# Fitting an antibody to a charged face of a hydrogenase subunit domain

An arginine stands in the middle of this binding site, on a helix crowded with charged side chains, and both antibody chains reach for it. The target is a bacterial F420-non-reducing hydrogenase iron-sulfur subunit D domain-containing protein, and the binder is an antibody Fv.

Target sequence: MAKQSEKKIVAFCCENSALKAAEALDGPAALEVLAAVELVRLPCTGKAETGLLLECLEKGHPGVLVLGCPADNCKFLVGSSRARKRVEVTRRLLKEAGLSEERVHMDFVSSVDAHRLGRIVREMQERLAALEPAPTPIGGKS

Starting antibody: VH: QVQLVQSGAEVKKPGASVKVSCKASGYTFTNAYVNWVRQAPGQGLEWMGLILPDSGNTNYAQKLQGRVTMTTDTSTSTAYMELRSLRSDDTAVYYCARKLPLSTIDYWGQGTLVTVSS VL: DIQMTQSPSSLSASVGDRVTITCKASQNIYDYLGWYQQKPGKAPKRLIYSATSLQSGVPSRFSGSGSGTEFTLTISNLQPEDFATYYCQQGYGTSITFGQGTKLEIK

The predicted pose of the binder on its target:
Amino acid sequence: MAKQSEKKIVAFCCENSALKAAEALDGPAALEVLAAVELVRLPCTGKAETGLLLECLEKGHPGVLVLGCPADNCKFLVGSSRARKRVEVTRRLLKEAGLSEERVHMDFVSSVDAHRLGRIVREMQERLAALEPAPTPIGGKS
Amino acid sequence: QVQLVQSGAEVKKPGASVKVSCKASGYTFTNAYVNWVRQAPGQGLEWMGLILPDSGNTNYAQKLQGRVTMTTDTSTSTAYMELRSLRSDDTAVYYCARKLPLSTIDYWGQGTLVTVSS
Amino acid sequence: DIQMTQSPSSLSASVGDRVTITCKASQNIYDYLGWYQQKPGKAPKRLIYSATSLQSGVPSRFSGSGSGTEFTLTISNLQPEDFATYYCQQGYGTSITFGQGTKLEIK
């Protein structure tokens, strides 16, 4: 029987950078990235609201990545700055709730650097492997 | 946390088959590849193949094509490797090992010694 | 099939030494490379992932460097427990391959 609780890392990707990097992968890495993460398109990582990030963890996803444009690219000044602050707030809220702040991580990926995306995912996998299993908050008691 | 526990040592005659089991715990079995790696006495590590439990898809080392079958039972989180038509140079320690997507092998089973002697 | 050529095949050194082990890939494998330590009678243990990232619990005297086709494992201030066999492993291709191994022996 297939397990219904097979929740992946959620990666919120800026459509102008990280999402294009993910789409540029081919060969073995292209298939493996889809096996490792659930990709979610955002027009700008400034749309990655604290509540949205927390909701992913509440639904049982083991971790959340927010992947934005590098500083030298496009919406460097406003969108990335807001996303960074929201990730910081989300991490603090997790810590206050007795959960690891490592379950939410922000990073930056150029649209032309697809294999950096692979490295970011590997590092997230290692962070999560060092943690206790997350509680299952959706519909259940912890 | 992550554990891979293998079946015990086996002694076989040439021409026989062996089936080694590997029970996984501490992670979602269907989210990672199971690799099989063997090591003959005094020799290096030789990759035999892998299986993705989610799909059942396999990829075998070319030199073992036709002699090896890898399967899983997801209800028991157990992987199996069967090697047929055994020869004396198949004497080795057989390891199962986990590989996450996009990564390298991170956890190994304890190994299963298979001895093939006439 | 991606070949991994590891050198040297064996190495003698003293406690306190610094040693380097090299691994060359037959094609670009980016940073999809791991380093492993194996002691007699034991399963291999991963030391380094992503070519340069230290596995949790591994002493900082171990370090990895390189990308693309050439990779180096460096062990500084060698300790008695470091005498073992070391392997590199590529994780990029559809098939996994290991280097031939480097046996590090006490001088």

The central arginine is the target's Arg122, with His115, Arg119 and Glu126 along the same helix and Glu32 on another. Numbering runs sequentially along each chain, without a standard antibody scheme.

Every structure and binding outcome here is computed, and none is measured. Each mutant is compared with the parent, the best design up to that point.

## The heavy-chain loops

What does tryptophan do in place of heavy-chain Tyr33, in CDR-H1?

Result: The mutation is predicted to be deleterious. Tyrosine lies against the target's Glu32 and hydrogen-bonds to it, while tryptophan keeps only the packing. The missing hydroxyl or the bulkier ring could be responsible, and the parent stays.

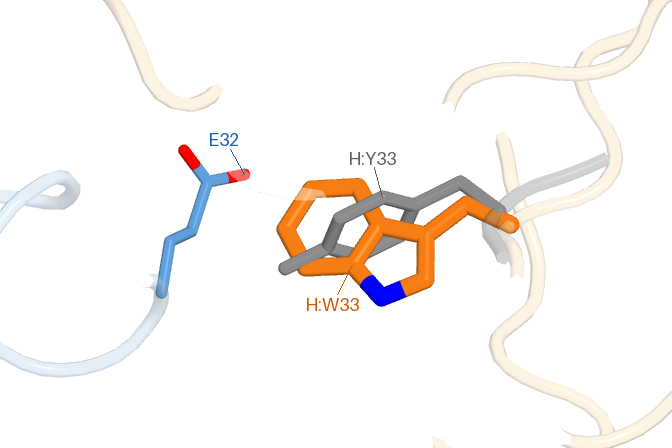
Tryptophan in place of heavy-chain Tyr33 beside Glu32, with the old side chain gray, the new one orange and the target's residues blue. Throughout, dashed lines are the polar contacts of just the one model drawn; a bond that most other predictions lack is treated as absent in the text.

How does aspartate fare in place of heavy-chain Asn31, in the same loop?

Result: It is predicted to be strongly deleterious. Asparagine only grazes the target's Glu6, yet the mutant has no reliable docked position. Aspartate has nearly the same shape, so repulsion from that glutamate is a plausible cause.

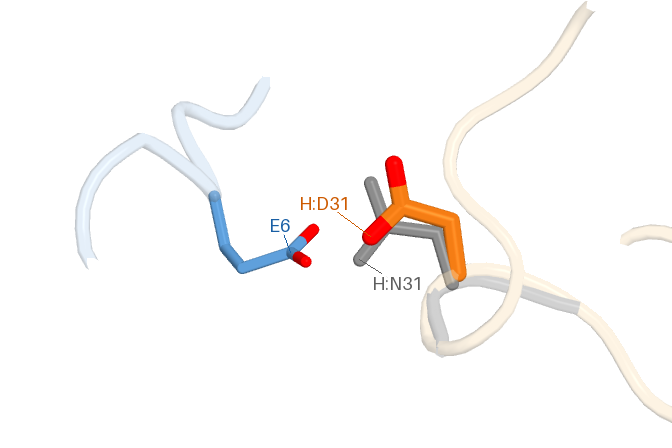
Aspartate in place of heavy-chain Asn31, laid onto the parent's pose, with the target's Glu6.

What about glutamine in place of heavy-chain Ser103, in CDR-H3?

Result: Here the predicted effect is severely deleterious. Serine rests against the target's Arg122, and with glutamine the complex cannot be modelled with confidence. The longer side chain may not fit so close to the helix.

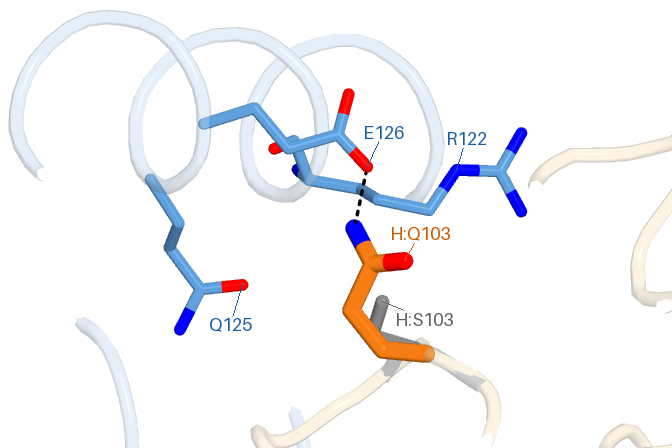
Glutamine in place of heavy-chain Ser103, with the target's Arg122, Gln125 and Glu126.

## Polar side chains of both chains

What follows from phenylalanine in place of light-chain Tyr32, in CDR-L1?

Result: A strongly deleterious effect is predicted. The tyrosine sits against the target's His115 and Arg122 and hydrogen-bonds to the histidine, whereas the mutant's placement is uncertain. Phenylalanine lacks only the hydroxyl, which suggests that this bond matters and the ring alone is insufficient.

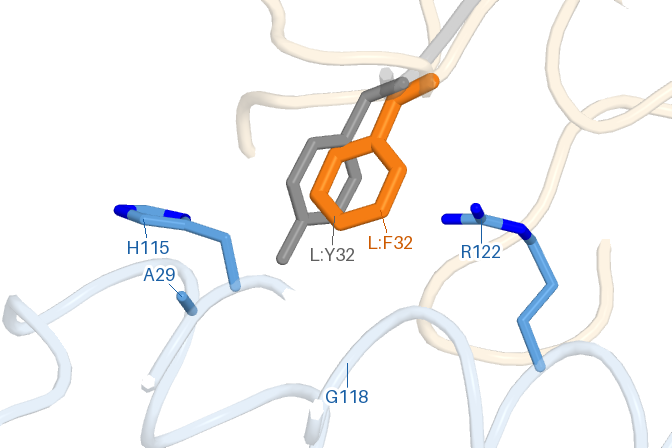
Phenylalanine in place of light-chain Tyr32, with the target's Ala29, His115, Gly118 and Arg122.

How does the antibody respond to asparagine in place of heavy-chain Lys99, in CDR-H3?

Result: The change is predicted to be highly deleterious. Lysine forms a salt bridge with the target's Glu32, and no dependable binding arrangement emerges for the mutant. Being shorter and uncharged, asparagine probably leaves that glutamate without its countercharge.

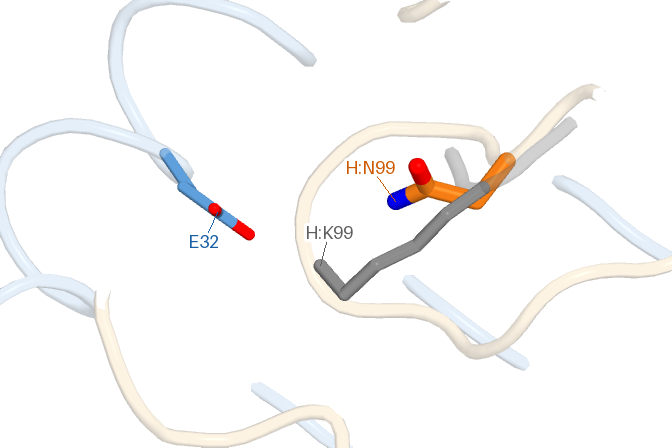
Asparagine in place of heavy-chain Lys99, with the target's Glu32.

What happens with aspartate in place of light-chain Ser50, in CDR-L2?

Result: This mutation is predicted to be strongly deleterious. Serine nestles against the target's Arg119, with a backbone hydrogen bond to it and another hydrogen bond to Arg122. An acid might seem suited to these arginines, but the mutant does not dock convincingly. The target's Glu123 is also close and may repel it.

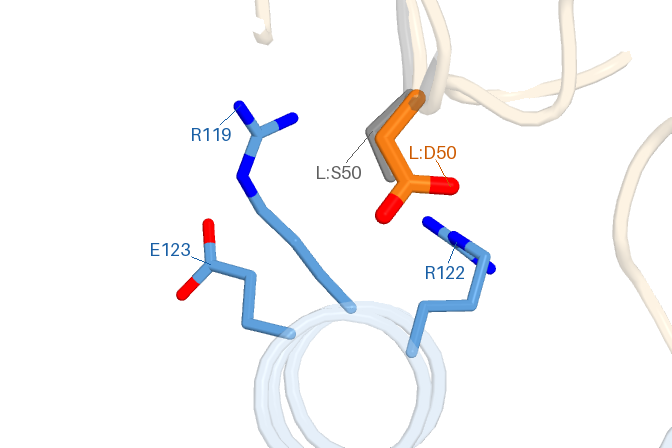
Aspartate in place of light-chain Ser50, laid onto the parent's pose, with the target's Arg119, Arg122 and Glu123.

And glutamate in place of light-chain Asp31, in CDR-L1?

Result: The prediction is again markedly deleterious. Aspartate forms salt bridges with the target's Arg119 and Arg122, while the glutamate mutant yields no trustworthy complex. The charge is unchanged, so the extra methylene presumably puts the carboxylate out of register with the arginines. The starting design remains the parent.

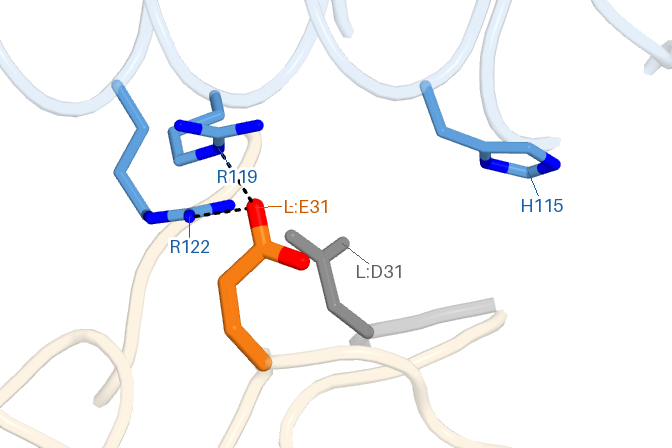
Glutamate in place of light-chain Asp31, with the target's His115, Arg119 and Arg122.

## CDR-H1 and CDR-L3

What is the effect of arginine in place of heavy-chain Asn31?

Result: Arginine is predicted to be beneficial, and this mutant becomes the parent. Where asparagine just brushes the target's Glu6, arginine lies along Lys8 and hydrogen-bonds to the backbone of Ala35. Elsewhere, heavy-chain Ser103 gains a hydrogen bond to the target's Glu126, and heavy-chain Tyr33 loses its bond to Glu32.

The longer reach seems to outweigh the like charge on the target's Lys8. A positive side chain may also suit the neighborhood of Glu6, which would fit the aspartate result.

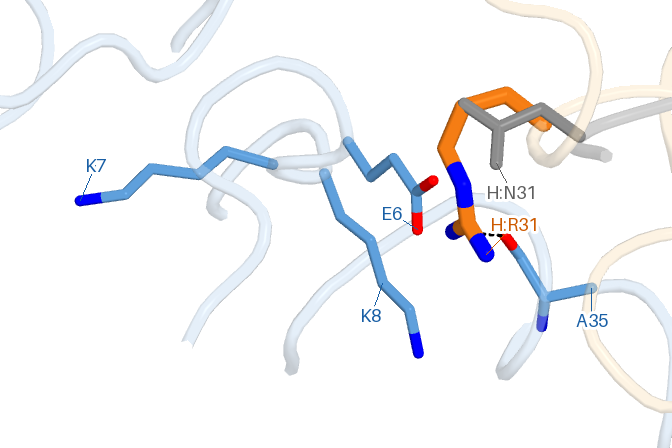
Arginine in place of heavy-chain Asn31, with the target's Glu6, Lys7, Lys8 and Ala35.

What does asparagine do in place of light-chain Gly91, in CDR-L3?

Result: A beneficial effect is predicted, so the new parent carries this mutation along with heavy-chain Arg31. Neither glycine nor asparagine touches the target consistently, although heavy-chain Leu100 now reaches the target's Glu126. Asparagine might steady the neighboring loops, but its own contacts do not explain the gain.

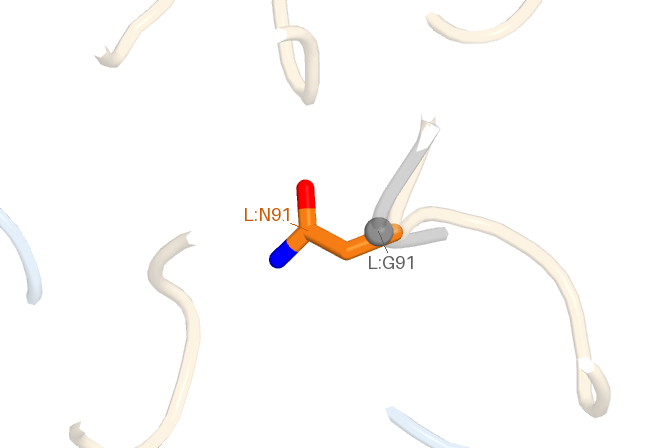
Asparagine in place of light-chain Gly91, with no target residue near enough to be drawn.

How does isoleucine fare in place of heavy-chain Thr28, in CDR-H1?

Result: It is predicted to be deleterious and is not kept. In the current parent, threonine leans on the target's Glu6 and hydrogen-bonds to the backbone of Ser5. Isoleucine touches both but has no hydroxyl for that bond, and nonpolar contact appears to be a poor substitute at this polar edge.

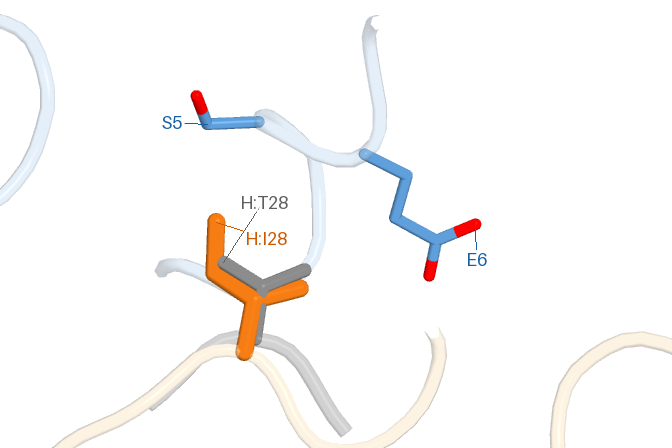
Isoleucine in place of heavy-chain Thr28, with the target's Ser5 and Glu6.

## Around the target's Glu126

What comes of asparagine in place of heavy-chain Asp106, in CDR-H3?

Result: The swap is predicted to be neutral, and the parent is unchanged. Aspartate sits near the like-charged Glu126 of the target, while asparagine makes only glancing contact with it. Perhaps the repulsion is mild, or relieving it costs something elsewhere.

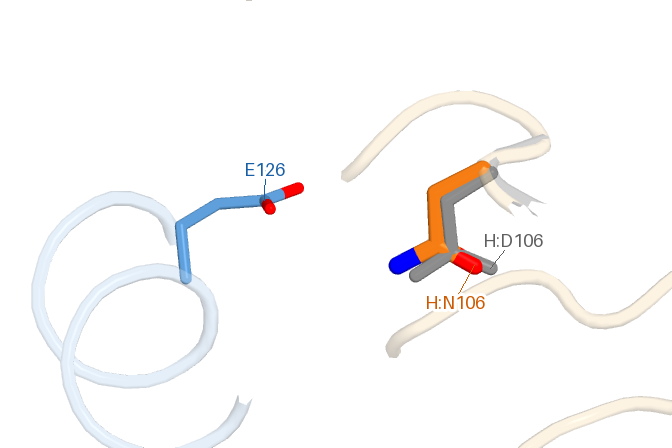
Asparagine in place of heavy-chain Asp106, with the target's Glu126.

What about glutamate in place of light-chain Tyr49, a framework residue?

Result: The predicted outcome is strongly deleterious. Tyrosine lies against the target's Glu126, and the mutant finds no convincing position on the target. Glutamate removes a broad aromatic surface and brings negative charge toward the target's Glu123 and Glu126, and either change could be the cause.

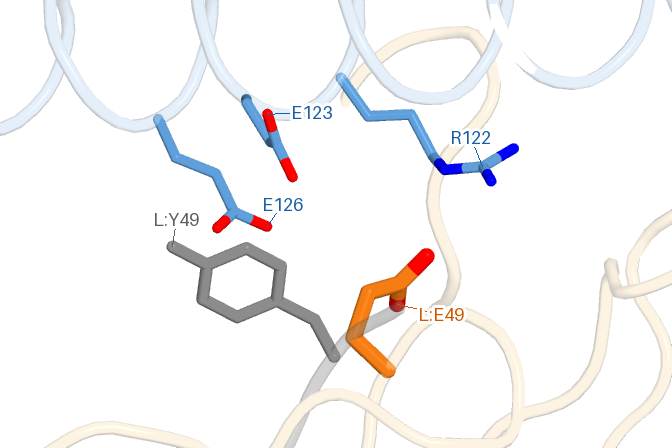
Glutamate in place of light-chain Tyr49, with the target's Arg122, Glu123 and Glu126.

How does methionine compare in place of heavy-chain Leu100, in CDR-H3?

Result: Methionine is predicted to be deleterious. Leucine touches the target's Gln125 and Glu126, but methionine keeps only Gln125. Heavy-chain Ser103 also loses its hydrogen bond to Glu126, and light-chain Tyr92 leaves the target's His115. Branched leucine may hold the loop against the helix better than a flexible, linear side chain does.

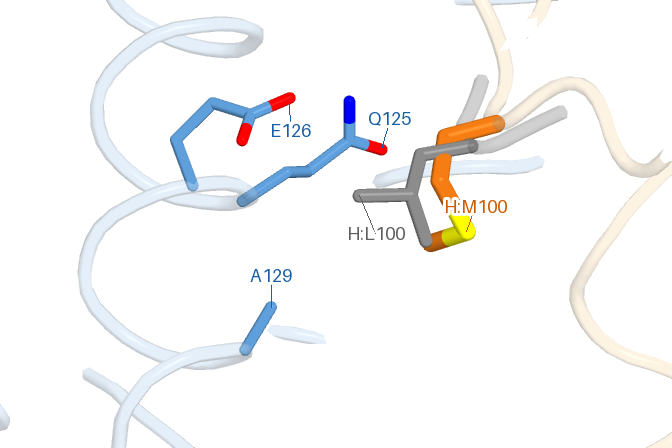
Methionine in place of heavy-chain Leu100, with the target's Gln125, Glu126 and Ala129.

## Near the target's Arg122 and Glu32

What happens with glutamate in place of light-chain Ser50?

Result: This mutation is predicted to be severely deleterious. The parent's serine hydrogen-bonds to the target's Arg122 and Glu123 and has a backbone bond to Arg119, whereas the mutant cannot be placed reliably. Together with the aspartate result, this suggests that a small, neutral hydroxyl suits these mixed charges better than an acid of either length.

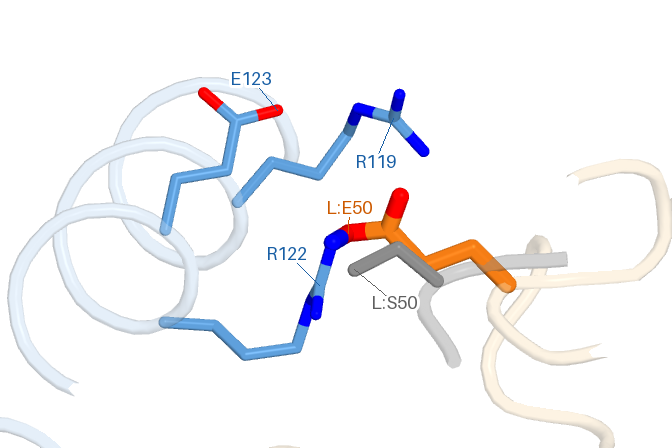
Glutamate in place of light-chain Ser50, with the target's Arg119, Arg122 and Glu123.

What does glycine do in place of heavy-chain Ser103?

Result: The effect is predicted to be deleterious. Serine rests on the target's Arg122 and hydrogen-bonds to Glu126, while glycine only skims the arginine. Heavy-chain Leu100 loses contact with Glu126, and heavy-chain Leu102 loses its backbone bond to Arg122. Light-chain Tyr92 trades the target's His115 for a hydrogen bond to Asp26. Glycine may loosen the loop, so serine seems to strike a balance between too little side chain and glutamine's bulk.

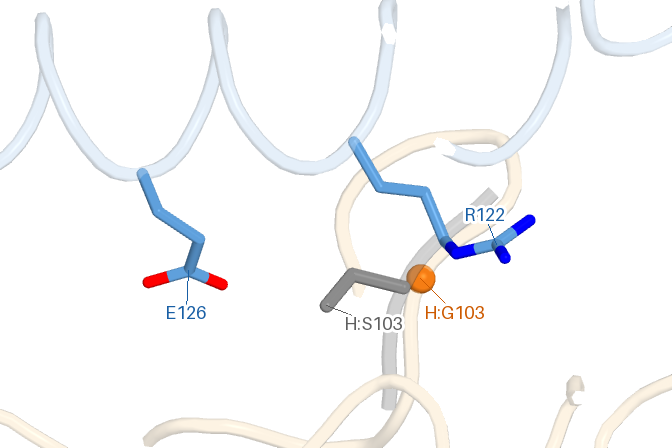
Glycine in place of heavy-chain Ser103, with the target's Arg122 and Glu126.

How does valine fare in place of heavy-chain Tyr33?

Result: Valine is predicted to be strongly deleterious. The parent's tyrosine presses against the target's Glu32, which valine scarcely reaches. Heavy-chain Thr28 and Arg31 both lose contact with the target's Glu6. Arg31 also moves away from Lys8 and bonds to the backbone of Lys7, while light-chain Tyr32 gains a bond to the backbone of the target's His115.

This parent already lacks the hydrogen bond from heavy-chain Tyr33, so the ring's fit probably matters in itself, with valine too small and tryptophan perhaps too large.

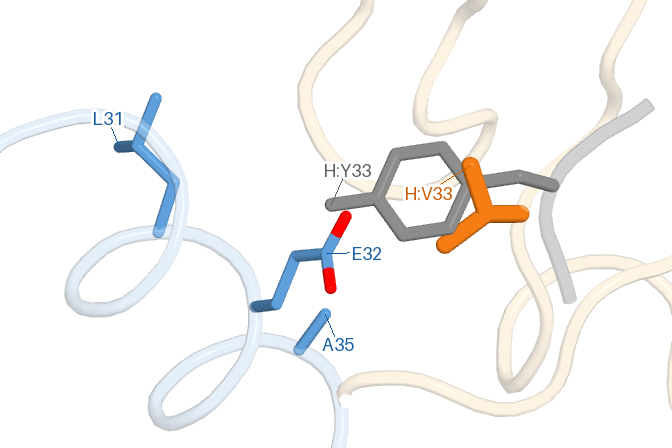
Valine in place of heavy-chain Tyr33, with the target's Leu31, Glu32 and Ala35.

## What this target wants from a binder

The best design has arginine in place of heavy-chain Asn31 and asparagine in place of light-chain Gly91. It is predicted to be a large improvement on the start, and its interface is modelled with confidence.

Final antibody: VH: QVQLVQSGAEVKKPGASVKVSCKASGYTFTRAYVNWVRQAPGQGLEWMGLILPDSGNTNYAQKLQGRVTMTTDTSTSTAYMELRSLRSDDTAVYYCARKLPLSTIDYWGQGTLVTVSS VL: DIQMTQSPSSLSASVGDRVTITCKASQNIYDYLGWYQQKPGKAPKRLIYSATSLQSGVPSRFSGSGSGTEFTLTISNLQPEDFATYYCQQNYGTSITFGQGTKLEIK

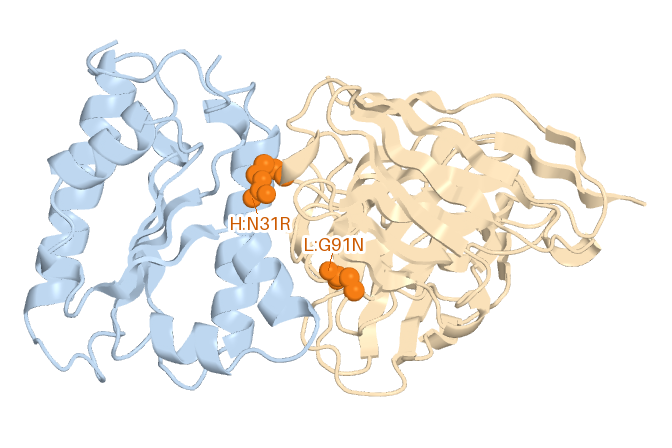
The whole final complex, with the target pale blue, the antibody pale orange and the side chains that differ from the start as orange spheres.

Along the target's His115, Arg119 and Arg122, the predictions favor precisely sized polar groups: a short acid at light-chain 31, tyrosine with its hydroxyl at light-chain 32, and small serines at light-chain 50 and heavy-chain 103. The target's Glu32 is best met by heavy-chain Lys99 and the ring of heavy-chain Tyr33, and its Glu126 by packing from heavy-chain Leu100 and light-chain Tyr49.

Heavy-chain Pro101 and Leu102 add nonpolar contact, and light-chain Arg46 forms a salt bridge with the target's Glu126, though these positions are untested. At the edge, the predictions favor a hydroxyl at heavy-chain 28 and a long, basic side chain at heavy-chain 31, both able to bond to the target's backbone. They also prefer asparagine to glycine at light-chain 91, for unclear reasons.

The predictions argue against new acids near the target's Glu6, Glu123 and Glu126, even with arginines close by. They also discourage stripping away hydrogen-bonding hydroxyls or resizing side chains that already fit, since even conservative swaps on this face can be strongly deleterious.